Scientist: The target is a transcriptional regulator of the Spx/MgsR family. Its site is a mostly helical surface with both nonpolar and charged side chains, and the binder is a nanobody.

The target sequence is: MSVLFAEYPKCTTCQKAKKWLDAAGVSYEDRHIKEQNPSAEELKKWHQMSRLPLKKFFNTSGLLYKSMGLKDKLPGMSEEEQYALLATDGMLVKRPIVVGDDFVLVGFKEADWEKQLAGQQ

The starting binder is: QLQLVESGGGLVQAGGSMRLSCAASGFISSYIMGWHRQAPGKQRELVAKIYLEFPNYDDSVKGRFTISRDNTKNTVYLQMNSLKVEDTAVYYCAAKDLWDYRGRRYWGQGTQVTVSS

In silico complex, binder last:
């Protein structure tokens, strides 16, 4: 069983997460968050599956997020507009993301990843 | 089928200004709209794109070009100021459906912009 691992290779957190996946023996498809950025439809499905607030899918520390002033603008946007905004540029998307059959993990949180992925080989 | 028609191209002297328009056959609010250009012998390159109120520009045109949209008229504009000879190209309007990962990109026929020294 393979999971989708959406990540940015130059991100140190993604590098740590990839090492963790390899060490844990998790099978994954490596997807470049910028070069193969997610569509609005994919982000909607991932968001619904994750049961997280949509804000968690934004790279809030990123330069693009800050330069667009999104902290102040997102509350006035519908969820559909936010999915489409994320799809405009993969650098807006929080990474890494792991997508399984019935779960989505956003950001590298070792305890959460251990709970969900440990023993999958 | 979204159709796009560019207008406003022509001949302009270096340092001059020009405004391109792109009329769309349907609602554009859900699309990322953009302008691309292709100089002779070069590949088509992104110039500017806009989704909602969020423009984005290629570094070569920042500060000189402004992309804008009027959703009530289904029209996208490119204001080009401080034009340089290297801006000479055919300019294409483009639209992409952000909801389809493999989504179709729609193209206009292009409008020639020629910047003379």
């Amino acid at each position: 069983m393979s999971v989708l691992f959406a990540e940015y290779p130059k991100c140190t957190t993604c590098q740590k997460a990839k090492k963790w996946l390899d060490a844990a023996g998790v099978s994954y498809e490596d997807r470049h968050i910028k070069e193969q950025n997610p569509s609005a439809e994919e982000l909607k499905k991932w968001h619904q599956m994750s049961r997280l607030p949509l804000k968690k899918f934004f790279n809030t520390s990123g330069l693009l997020y800050k330069s667009m002033g999104l902290k102040d603008k997102l509350p006035g946007m519908s969820e559909e507009e936010q999915y489409a905004l994320l799809a405009t540029d993969g650098m807006l998307v929080k990474r890494p993301i792991v997508v399984g059959d019935d779960f989505v993990l956003v950001g590298f949180k070792e305890a959460d990843w251990e709970k969900q992925l440990a023993g999958q080989q | 089928q979204l159709q796009l028609v560019e207008s406003g191209g022509g001949l302009v002297q270096a340092g001059g200004s020009m405004r391109l328009s792109c009329a769309a056959s349907g609602f554009i609010s859900s699309y990322i709209m953009g302008w691309h250009r292709q100089a002779p012998g070069k590949q088509r390159e992104l110039v500017a794109k806009i989704y909602l109120e969020f423009p984005n520009y290629d570094d070569s045109v920042k500060g000189r070009f402004t992309i804008s949209r009027d959703n009530t008229k289904n029209t996208v504009y490119l204001q080009m100021n401080s034009l340089k000879v290297e801006d000479t190209a055919v300019y294409y309007c483009a639209a992409k459906d952000l909801w389809d990962y493999r989504g179709r990109r729609y193209w206009g026929q292009g409008t020639q912009v020629t910047v003379s020294s």

Colleague: All the structures are computer models, and the effects on binding are predicted from their interfaces, not measured. Numbering runs sequentially along each chain, with no antibody scheme.

Scientist: What does Y51->R do in the binder's CDR2 loop?

Colleague: It is predicted to bind far worse than the start. The tyrosine lies against target A84, L85 and T88, whereas the arginine design cannot be placed reliably. That largely nonpolar patch probably suits a ring better than a charge, which is costly to remove from water.

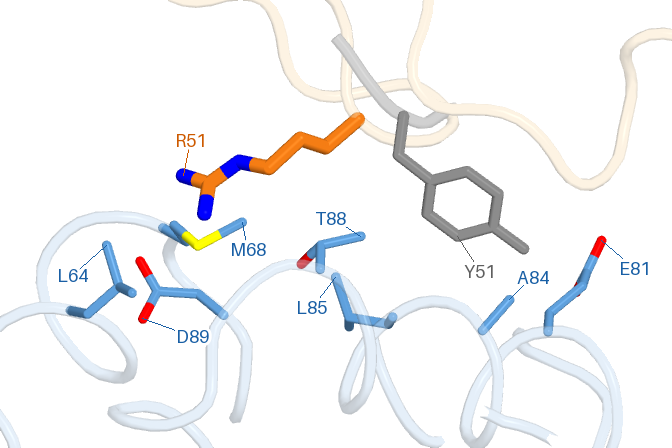
Y51->R, with the old side chain gray, the new one orange, and target residues including A84, L85 and T88 blue. In every panel, a dashed line is a polar contact in that particular model; the text goes by what most predictions agree on, which may be fewer bonds.

Scientist: How about K49->T + L98->Y, in CDR2 and CDR3?

Colleague: The calculation disfavors the pair relative to the start. Binder K49 hydrogen-bonds to the backbone of target T88, while threonine makes no lasting contact. Binder L98 shares a backbone-to-backbone hydrogen bond with target A40 and touches A84, A87 and T88. Tyrosine touches those alanines and bonds to the A87 backbone, but loses the A40 bond and T88. Binder Y51 also trades target T88 for E81. Either mutation could be responsible.

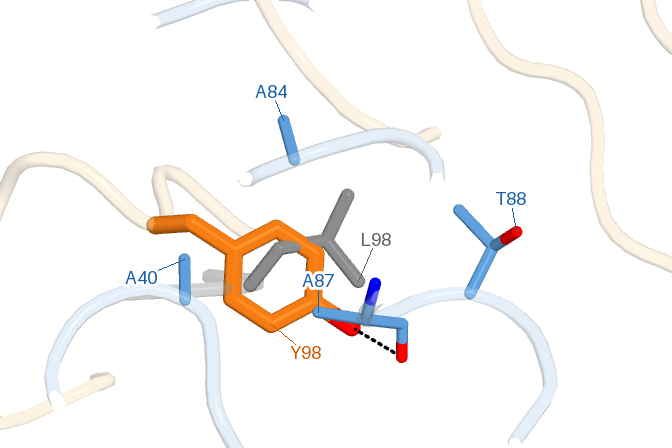
L98->Y beside target A40, A84, A87 and T88.

Scientist: And Y51->K + E53->W, both in CDR2?

Colleague: By the model, this design is much less likely to bind than the start, and its placement is uncertain. It removes both the ring at binder position 51 and the glutamate that forms a salt bridge with target K73. Both losses could plausibly hurt, but they can't be separated here.

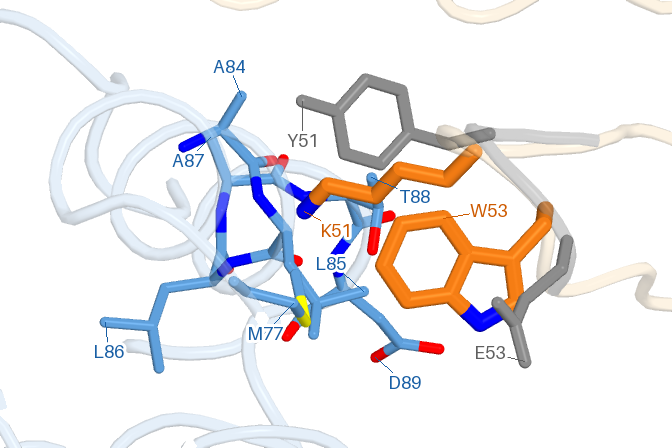
Y51->K + E53->W laid onto the earlier design's pose, near target M77, A84, L85 and T88.

Scientist: What happens with W99->L in CDR3?

Colleague: That is predicted to weaken binding. Tryptophan spans target A40, E41, K44, E80 and Y83, but leucine reaches only E80. Next door, binder L98 loses its bond to target A40 and its contacts with A87 and T88, although binder K49 gains packing against T88. The broad ring may both cover the surface and steady its neighbor.

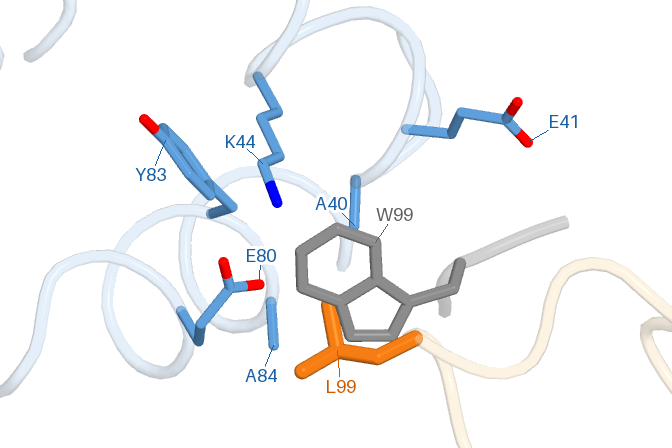
W99->L among target A40, E41, K44, E80 and Y83.

Scientist: What about P55->A in CDR2?

Colleague: It is computed to be favorable, so this becomes the best design so far and A55 is carried forward. Neither residue touches the target consistently, so direct contacts don't explain the gain. Removing proline's backbone constraint might let the loop settle more comfortably.

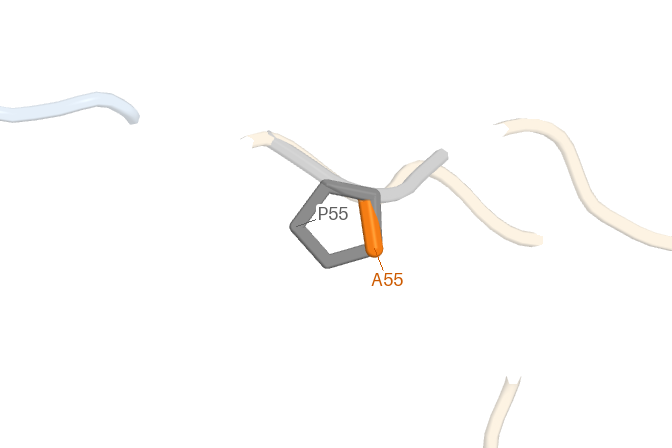
P55->A, with no target residue close enough to draw.

Scientist: On that background, how does Y101->E in CDR3 fare?

Colleague: Predicted binding is about the same, and the mutation isn't kept. Tyrosine touches target E42; glutamate touches E41 and E42 and forms a salt bridge with target K45. Repulsion from those acidic neighbors may offset the new attraction.

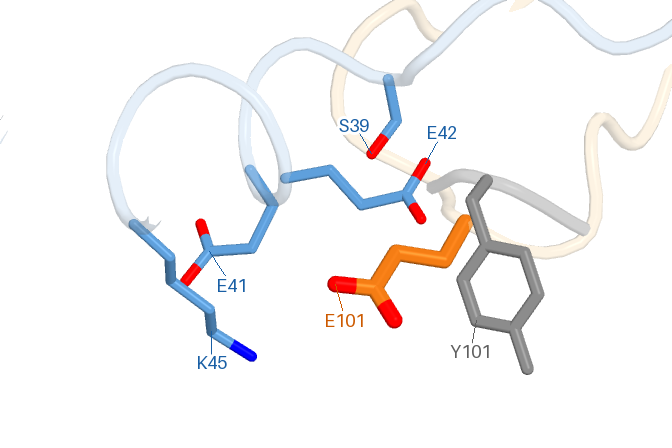
Y101->E near target S39, E41, E42 and K45.

Scientist: And the neighboring CDR3 mutations L98->H + W99->R?

Colleague: Together they are strongly disfavored by the calculation. Histidine retains only target A84 from leucine's contacts, and arginine holds none of tryptophan's. Binder Y51 picks up target E81, but a salt bridge from binder K49 to target D89, present in the best design so far, disappears. The polar pair seems a poor substitute for hydrophobic packing, though each one's share is unknown.

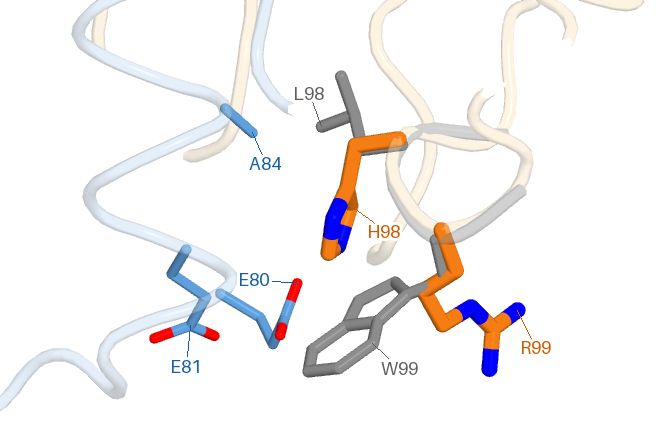
L98->H + W99->R, with the old binder laid onto the new pose, beside target E80, E81 and A84.

Scientist: What does W99->H do by itself?

Colleague: It is predicted to bind far worse than the best design so far. No dependable bound arrangement emerges. Histidine is aromatic but smaller and more polar, so it probably can't replace tryptophan's reach across target A40, K44 and Y83. The leucine result also fits a need for a broad surface.

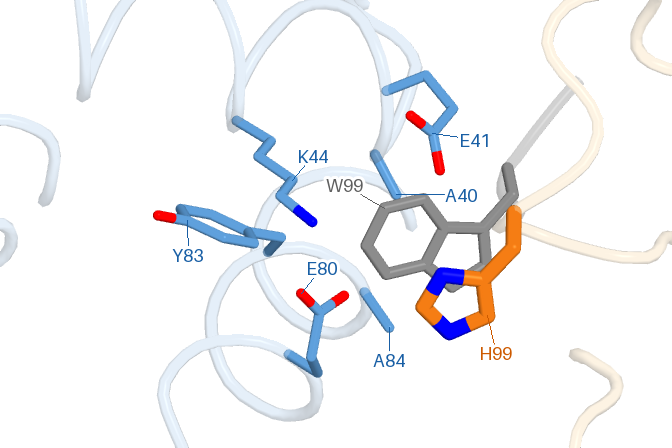
W99->H with target A40, E41, K44, E80 and Y83.

Scientist: Back in CDR2, what about Y51->D?

Colleague: That is computed to be highly unfavorable. The model can't settle on a placement, so new contacts are unknown. Since arginine also fares badly, the patch at target A84, L85 and T88 appears to prefer tyrosine's neutral ring to a charge of either sign.

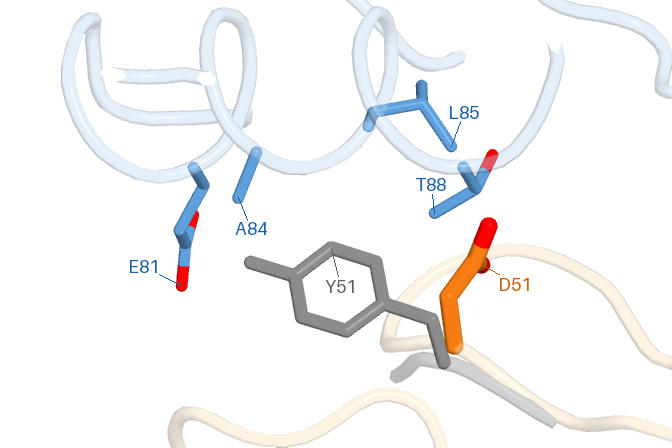
Y51->D laid onto the earlier design's pose, near target E81, A84, L85 and T88.

Scientist: How does L98->I in CDR3 compare?

Colleague: By the model, it is far less likely to bind. Isoleucine still meets target A84 and A87, but loses T88 and the backbone bond to A40. Target D89 gains a hydrogen bond from binder N56 while losing its salt bridge to binder K49. Leucine and isoleucine are isomers, so shape is the likely issue: branching next to the backbone may disturb the loop's fit.

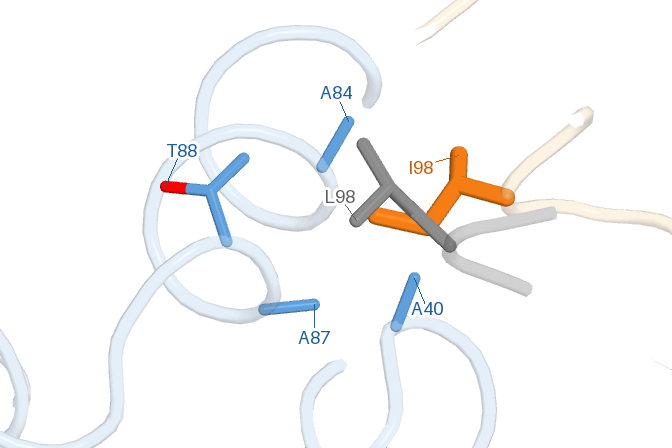
L98->I against target A40, A84, A87 and T88.

Scientist: What comes of I32->T + L98->W, in CDR1 and CDR3?

Colleague: They are predicted to weaken binding greatly. Binder I32 rests against target T88, which threonine only grazes. Tryptophan keeps leucine's contacts with target A84, A87 and T88 but lacks the A40 backbone bond, and binder K49 again loses its bridge to target D89. Extra bulk may displace CDR3, though the smaller, polar threonine could matter too.

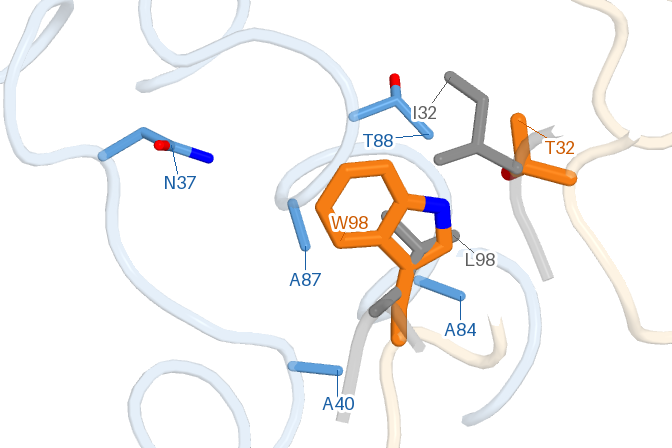
I32->T + L98->W with target N37, A40, A84, A87 and T88.

Scientist: And E53->L + L98->D, in CDR2 and CDR3?

Colleague: The calculation heavily disfavors this design, and gives it no trustworthy pose. Leucine cannot reproduce glutamate's salt bridge to target K73, and aspartate would bring a charge to the methyl groups of target A84 and A87. Either could account for the drop.

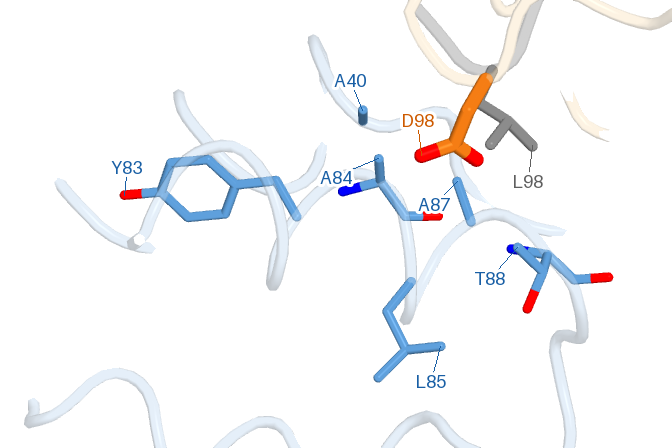
L98->D laid onto the earlier design's pose, near target A40, A84, A87 and T88.

Scientist: What about N56->I + Y101->V, also in CDR2 and CDR3?

Colleague: This is predicted to bind better, and both mutations join A55 in the best design so far. Asparagine only brushes target L64, whereas isoleucine nestles against L64, M68 and D89. At binder position 101, contact shifts from target E42 to E41. Added hydrophobic packing at 56 is a plausible explanation, but neither mutation is assessed alone.

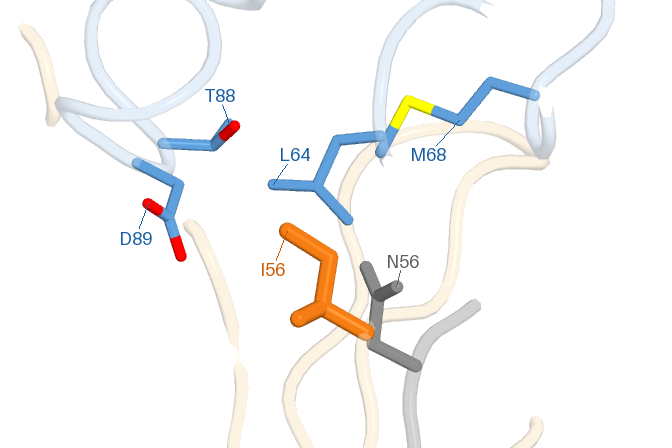
N56->I beside target L64, M68, T88 and D89.

Scientist: From there, what does I56->R do?

Colleague: It is computed to be roughly neutral, so isoleucine stays. Arginine keeps target L64, gives up M68 and forms a salt bridge with D89, while binder K49 loses its own bridge to that aspartate. One charge pair seems simply to replace another.

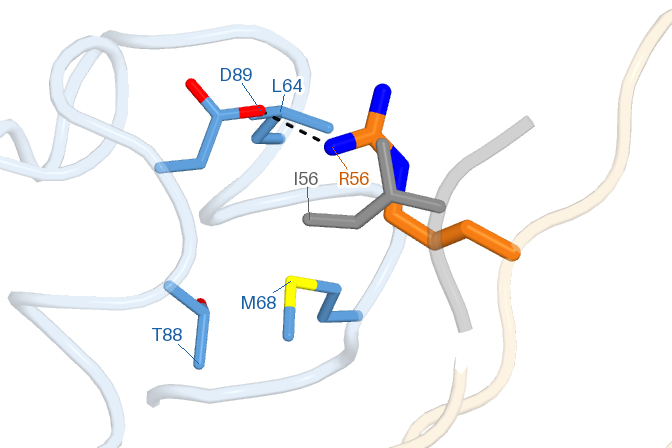
I56->R beside target L64, M68, T88 and D89.

Scientist: How does I32->L in CDR1 fare?

Colleague: The calculation favors it, and L32 enters the best design so far. Both side chains lean on target T88, so the contacts don't reveal why. Leucine's branching may fit this space better.

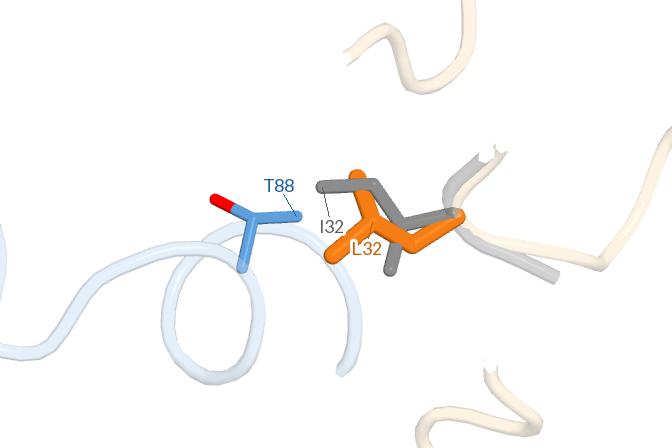
I32->L next to target T88.

Scientist: And L32->W at the same position?

Colleague: It is predicted to bind much worse, so leucine stays. Tryptophan still touches target T88, and binder K96 gains a hydrogen bond to target N37, but binder I56 loses contact with target D89. The bulky ring may shift how the nanobody sits.

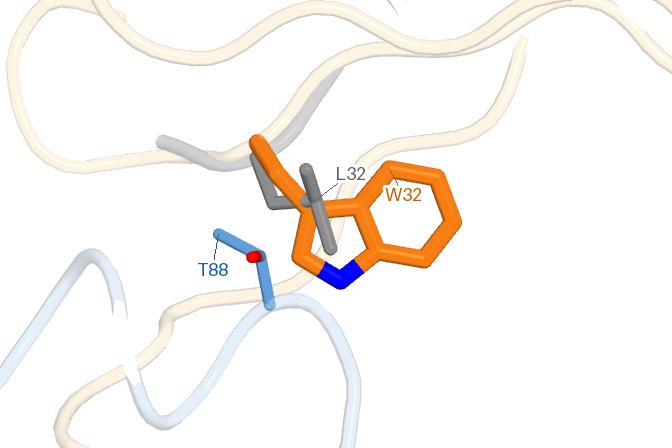
L32->W next to target T88.

Scientist: Which design is best overall?

Colleague: The one carrying I32->L + P55->A + N56->I + Y101->V. It is predicted to bind far better than the start, and its interface is modelled with confidence.

Its sequence is: QLQLVESGGGLVQAGGSMRLSCAASGFISSYLMGWHRQAPGKQRELVAKIYLEFAIYDDSVKGRFTISRDNTKNTVYLQMNSLKVEDTAVYYCAAKDLWDVRGRRYWGQGTQVTVSS

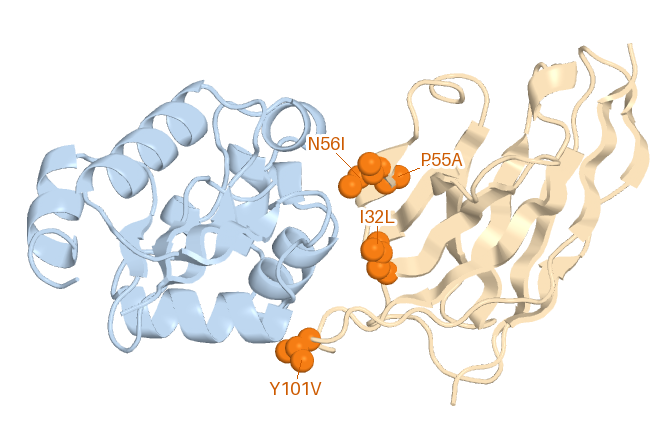
The whole final complex, with the target pale blue, the binder pale orange, and side chains that differ from the start as orange spheres.

Scientist: So what does this target want from a binder?

Colleague: The predictions favor a closely fitted hydrophobic and aromatic core. Binder Y51 covers target A84, L85 and T88; binder L98 combines packing with a backbone bond to target A40; and binder W99 spreads across target A40, E41, K44, E80 and Y83. Binder F54 against target M68, L70, K73, M77 and L85, and binder L52 against target E81, also belong to the interface, though neither is varied. Binder K49 and E53 supply complementary charges for target D89 and K73, respectively.

Around that core, the predictions favor leucine at binder position 32, alanine over proline at 55, and isoleucine at 56 together with valine at 101. Those last two positions also tolerate charge, arginine at 56 or glutamate at 101, without a computed gain. The predictions argue against charge at 51, smaller side chains at 99, tryptophan at 32, and replacing L98, even with isoleucine.